# Antibody Fv variants against CutA

The target was the divalent cation tolerance protein CutA from Flavobacteriaceae.

Target sequence: MVLVHIICNSSEQATRIVDFLIEERLMLNALVSDKLLYKQRRNDEKESFEQTLIMGTTKALLFTKINERIQRKFIKNPPLIYAMPIIYMDEKQSKNLRKKTEKA

Starting Fv, numbered sequentially along each chain: VH: EVQLVQSGAEVKKPGASVKVSCKASGYKFNHYDLHWVRQAPGQGLEWIGGISPSFGTAKYRQKFQGRVTMTADTSTSTVYMELSSLRSEDTAVYYCARFYPHDLDDDSDNNDDVWGQGTLVTVSS VL: DVQVTQSPSSLSASVGDRVTITCRSSQSITNGDGINLLSWYLHKPGKAPQLLIYEASSRASGVPDRFSGSGSGTDFTLTISSLQPEDFATYYCMQDYNSRGTFGQGTKVEIK

Structure prediction before any mutation:
């Protein structure tokens, strides 16, 4: 199981991604945090943006498919996508997630 | 086929509030932010704010912060803008608009700008 | 809020003239992927604004080739290569960096 973070460039992009991932059963649920302050360094300057974070759990084997599908869909302004391993998840929750997501 | 249709003209007294509606059709309502822009007589265009219908989150120009509230009703595909503590300077034509979405490259959708017909709000004693 | 300033505030021109309008923002409105978040609008009394140029240089659907945009960062230009009778209007630049819009004060293009 992995926790997937998707840092979207706008609420419009985040909406399409959440709808897509849930409709395709690539992710069971998603938490969305909008209007987040995002700071980064670009060309030795600090920059600030307002961005939207999607957080969701899924099977580790589905992550490559999620990343591939999203990168093909948003070529011009792709979101930042990464995953972290879930060290512990309740057995009931694990079974529910495997049951309700696409088989890898 | 993509349309934004606004509520009718309003006449208000100073200190009152006004609520203008904007009904969207012909596209996936949740997939695009909606914005409000006004033009007072003899003045330029002024952005008021925008709302994400999907998340119900709004961003307002600082000048309007505390006086404006934007809401979305996904069941009716309608956005509302409420402006309180009206003054004569708030007399304007109010537009709702869907701007070109820069973060998207979905070629199959109509991503063009769409503007409502405008709603005249008159604030007079 | 990001400020945008247009120049000139008004101009007089004849049909066939080349017209140049500039827009300057108070900070860079080029995002991290190099997209310039500046649009140009045409506005006539009694009508909704019409998008001419998005992302600084891309023409909107149905906009004639005589309209072109350029620039990046803080400095942007709209050019009308040969002014037509229907082009006498007020022009606005608009930035929407971080989904927060700001219009310039407008440039009125009048017949000479």

Nothing was measured experimentally; all structures and binding effects are computational predictions.

## 1. Heavy S54V and T57K

On a quick pass, heavy S54V with T57K was predicted to hurt binding relative to the start. Heavy S54 and T57 had hydrogen-bonded to target T15 and D34, respectively. The valine only grazed T15, and the lysine lay against target K35. Losing the hydroxyl groups probably mattered, though neither replacement was tested alone.

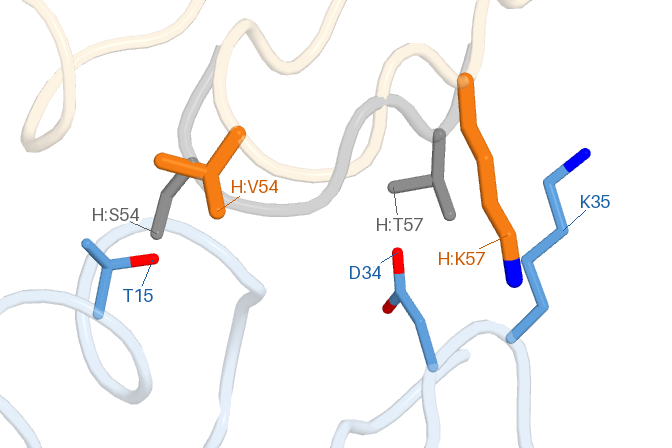
Heavy S54V and T57K near target T15, D34 and K35, with old side chains gray, new ones orange and target residues blue. Throughout, dashed lines are the polar contacts of just the one model drawn; a bond that most other predictions lack is treated as absent in the text.

## 2. Heavy S52N and Y100G

The design with heavy S52N and Y100G had lower predicted affinity than the running best, still the start. The asparagine gained hydrogen bonds to target S11 and T15, but heavy S54 lost its own to T15. The glycine gave up a faint contact with target K76 and may have loosened CDR-H3.

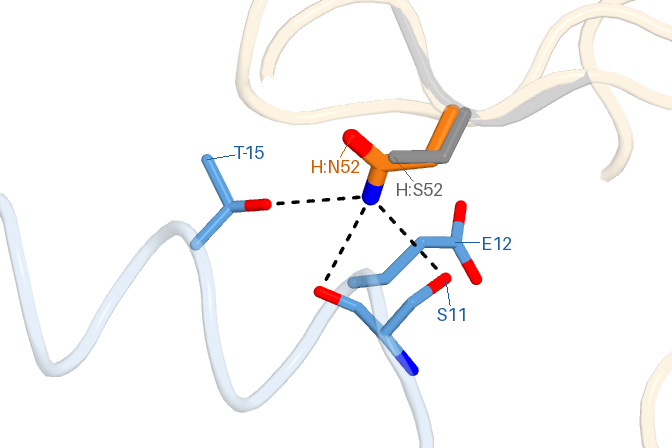
Heavy S52N beside target S11, E12 and T15.

## 3. Heavy Y32D and light D33N

With heavy Y32D and light D33N, affinity was expected to decrease. Heavy D32 formed a salt bridge with target R16 but sat near the like charge of target E12. Light N33 added hydrogen bonds to target N9 and N77. The repulsion, along with lost packing of heavy F55 on target A14 and T15, may have outweighed these gains.

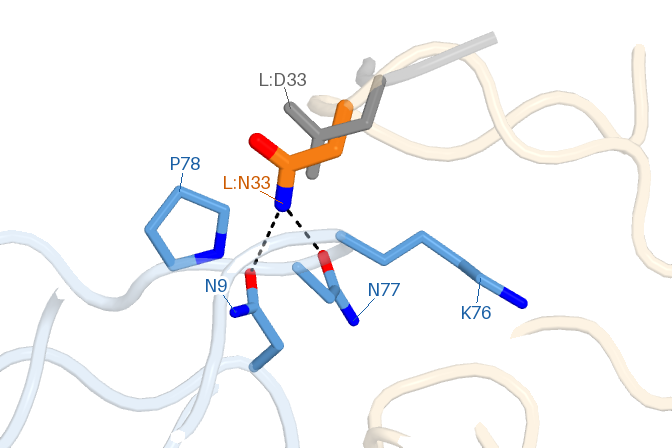
Light D33N among target N9, K76, N77 and P78.

## 4. Heavy P101G and light R100W

Heavy P101G with light R100W appeared to hurt predicted binding severely. The proline had lightly touched target E12, and the arginine had formed a salt bridge with target E50. Tryptophan cannot supply that charge, but the complex could not be modelled reliably, so the new contacts were unknown.

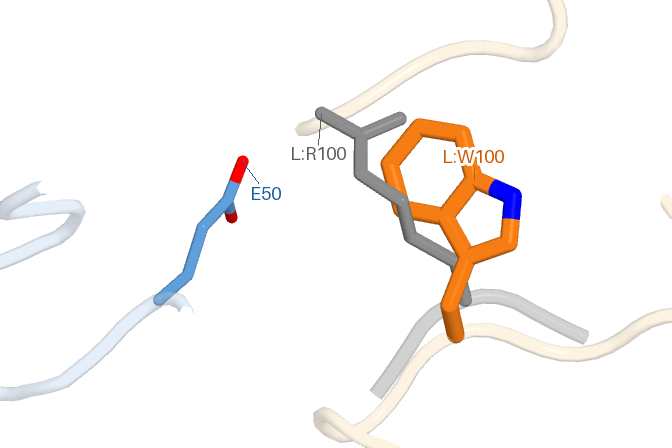
Light R100W near target E50, with the variant laid onto the earlier design's pose.

## 5. Heavy D33L and L104G

For heavy D33L with L104G, computed affinity was lower than for the running best. Heavy D33 had hydrogen-bonded to target S11 and, through backbone, to E12, while heavy L104 had rested against target Q13, R16 and F74. No dependable pose emerged, so the loss of those side chains' contacts was only a possible explanation.

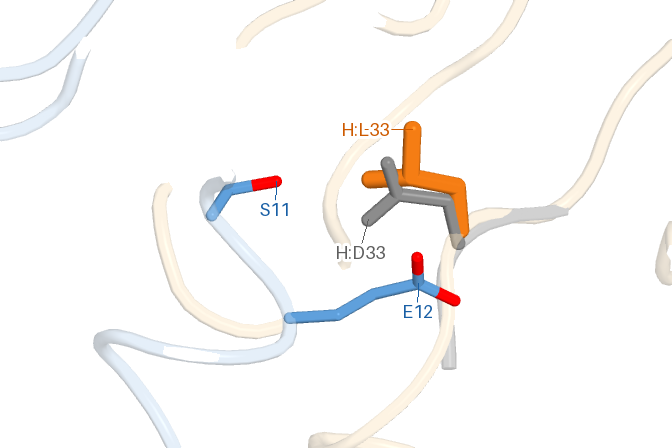
Heavy D33L near target S11 and E12, superposed on the earlier design's pose.

## 6. Heavy D33I and light R100K

Given heavy D33I and light R100K, affinity was predicted to fall. The isoleucine still touched target E12 but lacked the aspartate's hydrogen bonds. The lysine, though positive, did not keep the salt bridge to target E50, perhaps for lack of arginine's reach. The pose shifted and heavy S54 left target T15. The start remained the running best.

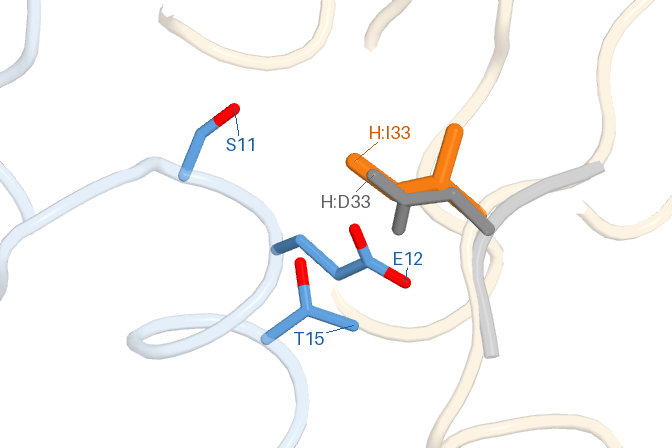
Heavy D33I near target S11, E12 and T15, with the old binder laid onto the new pose.

## 7. Light G32M and D33N

Light G32M with D33N seemed to help binding in the predictions. Where glycine had only brushed target R42, methionine made a backbone hydrogen bond to it and packed against target Y38, F49, Q51 and L80. Light N33 hydrogen-bonded to target N77 and the backbone of P78.

Covering this largely hydrophobic patch plausibly helped, although design 3 had paired D33N with another replacement and could not separate the contributions. Both replacements were carried forward into the running best.

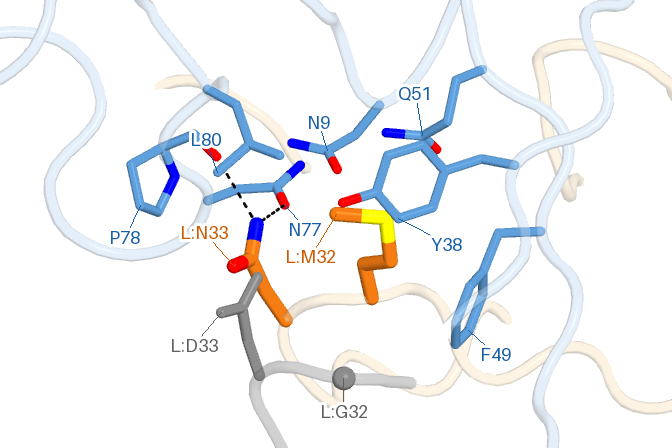
Light G32M and D33N with target Y38, F49, Q51, N77, P78 and L80.

## 8. Light N31D and M32R

The design carrying light N31D and M32R was similar to the running best in predicted affinity. Light D31 lost the asparagine's hydrogen bond to target N77. The arginine kept the packing on target Y38, F49 and L80 and hydrogen-bonded to target N9, Q51 and the I7 backbone. Its long aliphatic stem apparently stood in for methionine. Neither replacement was kept.

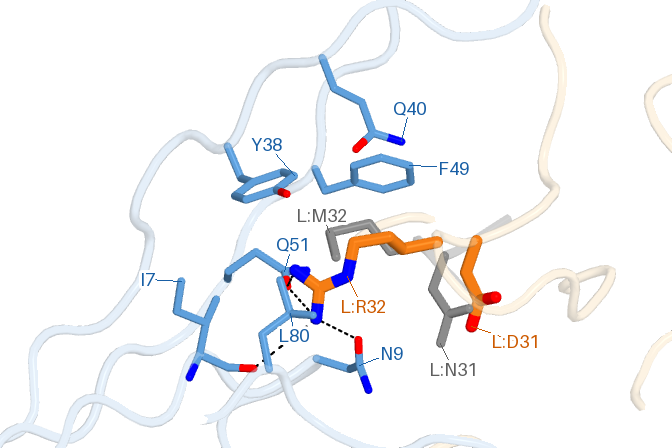
Light N31D and M32R with target I7, N9, Y38, F49, Q51 and L80.

## 9. Heavy P101V and D103P

With heavy P101V and D103P, a drop in affinity was expected. Heavy D103 had made a salt bridge to target R16, hydrogen bonds to S10 and N77, and packing against Q13 and F74. Proline retained none of these, while heavy V101 stayed marginal. The lost polar contacts or an altered CDR-H3 shape could have been responsible.

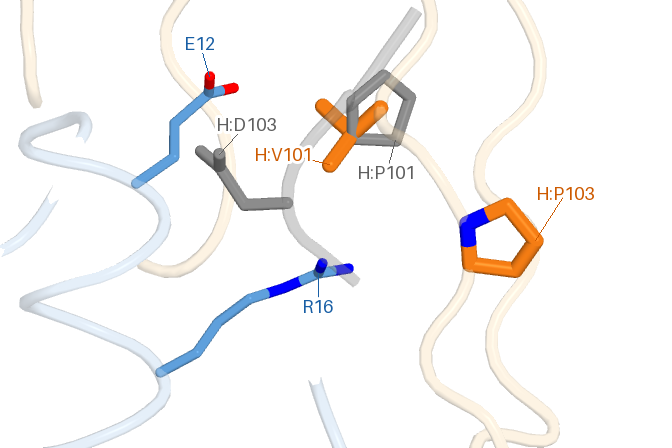
Heavy P101V and D103P near target E12 and R16, with the old binder placed on the new pose.

## 10. Heavy Y32Q and light N33Y

Heavy Y32Q with light N33Y looked very damaging to modelled binding. The glutamine largely gave up the packing on target R16. Light Y33 kept the hydrogen bond to the target P78 backbone but exchanged that to N77 for one to N9. Heavy K59 also lost its salt bridge to target D34. These modest changes did not fully explain so large a drop.

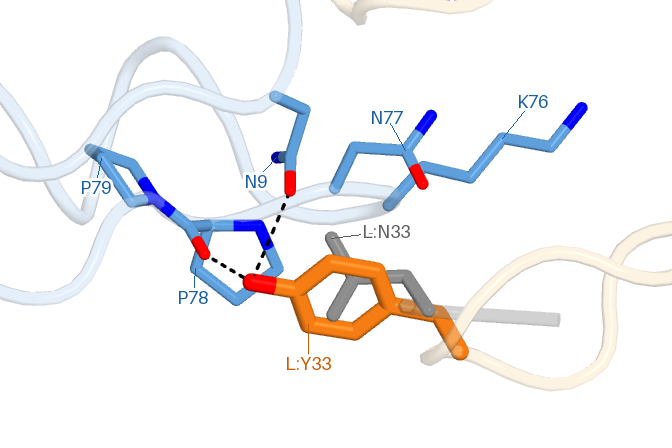
Light N33Y beside target N9, K76, N77, P78 and P79.

## 11. Light N98Y and R100D

For light N98Y with R100D, computed affinity was about level with the running best. The tyrosine stayed against target E50 and traded hydrogen bonds with target S11 and E50 for one to the S48 backbone. The aspartate made no lasting contact. In this running best, light R100 sat near the like charge of target K35 without bridging to E50, so there may have been little to lose. The pair was not retained.

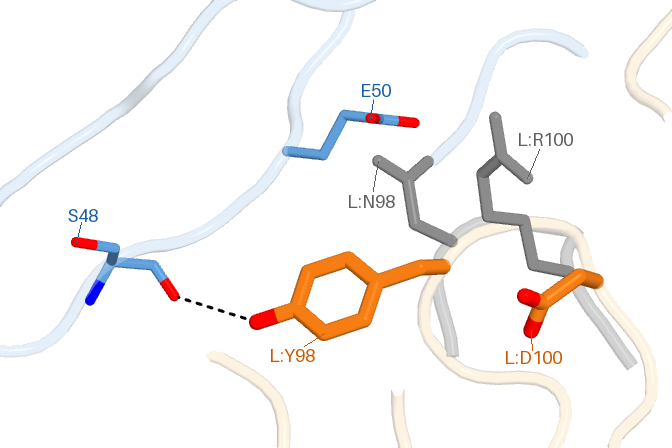
Light N98Y and R100D near target S48 and E50, with the old binder laid onto the new pose.

## 12. Light M32I and N33F

Given light M32I and N33F, affinity was predicted to decline. Of the methionine's partners, isoleucine kept only target F49. Phenylalanine lay against target N9, N77 and P78 without the asparagine's hydrogen bonds, and the pose moved. Hydrophobicity alone seemed a poor substitute for reach and polar pairing in this loop.

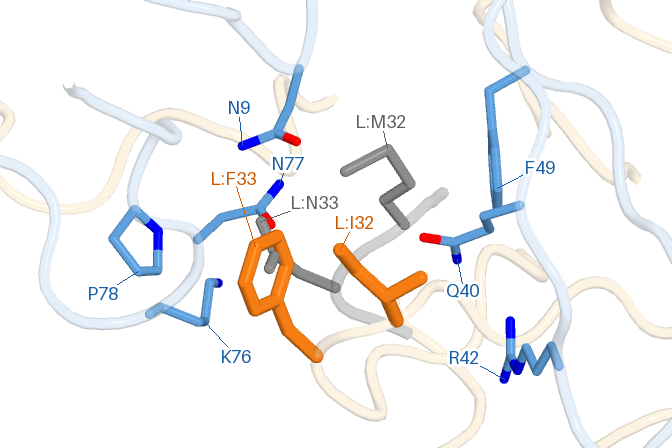
Light M32I and N33F with target N9, R42, F49, N77 and P78.

## 13. Heavy D106V and light E55L

On a quick pass, heavy D106V with light E55L was predicted to help binding. The aspartate had only skimmed target I75, whereas valine packed against target K73 and made a backbone-to-backbone hydrogen bond with it. Heavy D33 and S54 regained their hydrogen bonds to target S11 and T15.

The leucine gave up light E55's salt bridge to target K76, so better seating of the heavy chain may have outweighed that loss. Both replacements entered the running best.

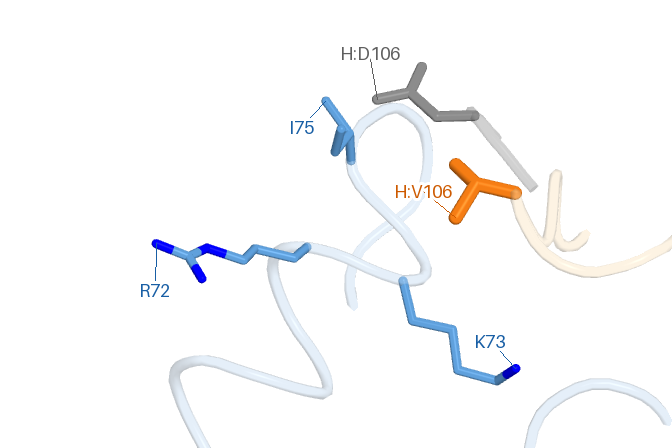
Heavy D106V beside target R72, K73 and I75.

## 14. Heavy D107I and light R100I

The design with heavy D107I and light R100I had far lower predicted affinity than the running best. Heavy D107 had formed a salt bridge with target K73, and light R100 had again been paired with target E50. The isoleucines could sustain neither, which probably contributed to a shifted pose in which heavy H31 lost its hydrogen bonds to target R16 and D19.

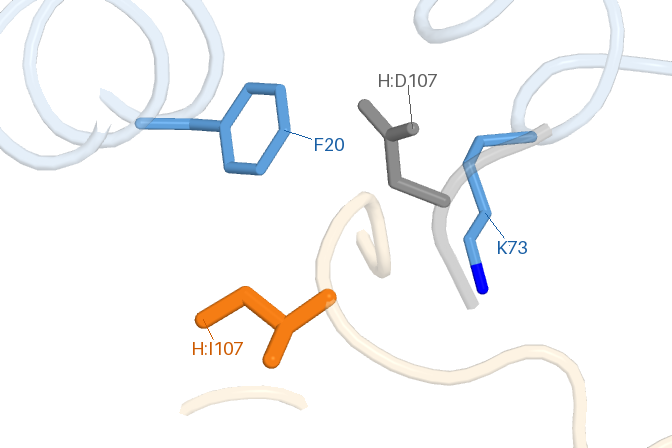
Heavy D107I near target F20 and K73, with the old binder superposed on the new pose.

## 15. Heavy F55L and light Y97F

With heavy F55L and light Y97F, affinity was expected to increase. The leucine kept target S11 and V32 as neighbours, exchanging A14 and T15 for D34. Light F97 stayed on target F49 without the tyrosine's hydrogen bond to the S48 backbone. Leucine may have fitted more easily, but the contacts did not clearly explain the gain. This design became the running best.

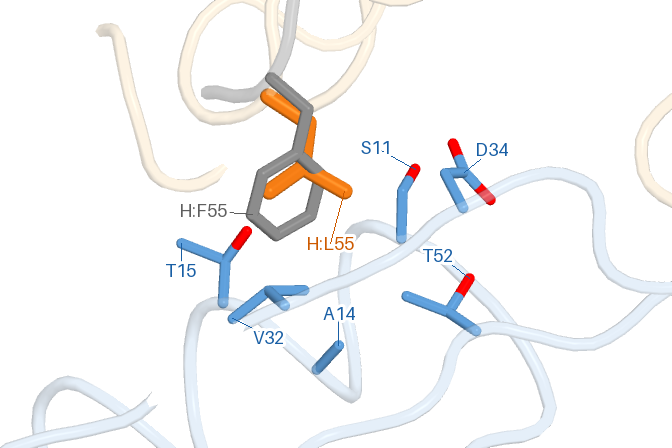
Heavy F55L among target S11, A14, T15, V32, D34 and T52.

## 16. Light G34L and R100Q

Light G34L with R100Q appeared to weaken predicted binding greatly. The leucine scarcely reached target R42, and the neutral glutamine lost the salt bridge to target E50. The Fv shifted, breaking hydrogen bonds from heavy H31 and D33 to target D19, S11 and E12. Either the missing charge or strain from replacing a loop glycine could have contributed.

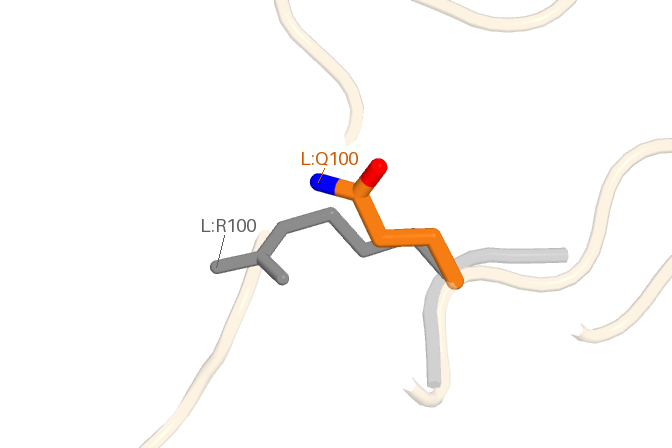
Light R100Q with the old binder laid onto the new pose and no target residue close enough to draw.

## 17. Heavy L104G and N111D

For heavy L104G with N111D, modelled affinity was similar to that of the running best. By now heavy L104 only grazed target F74, so glycine probably removed less than it had in design 5. Heavy position 111 had no stable target contact before or after. Neither replacement was carried forward.

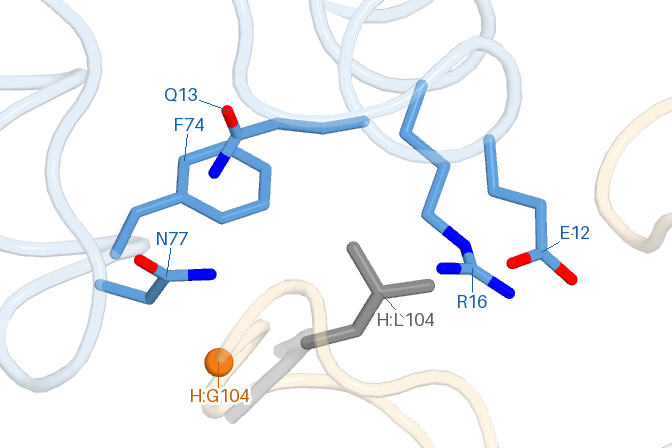
Heavy L104G with target E12, Q13, R16, F74 and N77.

## The overall best and what CutA wants from a binder

Design 15 was the overall best, with far better predicted binding than the start. It carried heavy F55L and D106V with light G32M, D33N, E55L and Y97F.

Final sequence: VH: EVQLVQSGAEVKKPGASVKVSCKASGYKFNHYDLHWVRQAPGQGLEWIGGISPSLGTAKYRQKFQGRVTMTADTSTSTVYMELSSLRSEDTAVYYCARFYPHDLDVDSDNNDDVWGQGTLVTVSS VL: DVQVTQSPSSLSASVGDRVTITCRSSQSITNMNGINLLSWYLHKPGKAPQLLIYLASSRASGVPDRFSGSGSGTDFTLTISSLQPEDFATYYCMQDFNSRGTFGQGTKVEIK

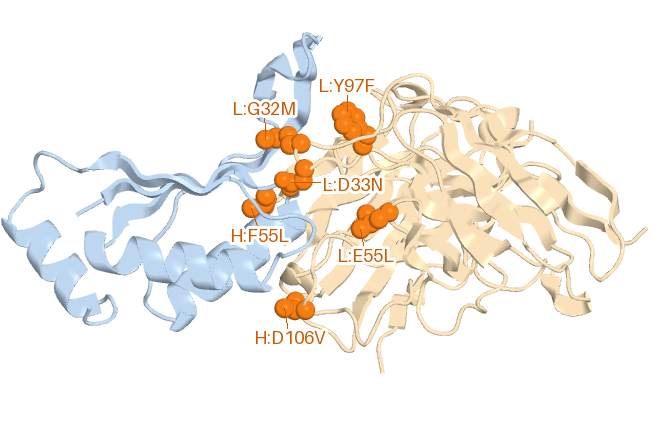
The whole final complex, with the target pale blue, the binder pale orange and side chains that differ from the start as orange spheres.

On the heavy chain, the predictions favored hydrogen-bonding side chains: H31 at target D19, D33 at S11, and the small hydroxyl residues S54 and T57 at T15 and D34. Heavy K59 supplied a positive charge for target D34 and E50. Moderate-sized hydrophobic residues suited heavy 55, beside target V32, and heavy 106, near target K73.

On the light chain, they favored a long, flexible side chain at 32 against target Y38 and F49, together with asparagine at 33 for target N77 and P78. An aromatic ring at light 97 covered target F49, while light N98 and R100 engaged target E50.

The predictions disfavored designs with aromatics at light 33, hydrophobic residues at heavy 33 or 54, or the loss of heavy Y32, P101, D103 or D107. Designs replacing light R100 fared worse whenever it had been bridging to target E50, even with lysine. Since every replacement came in a pair, these single-position preferences remain inferences.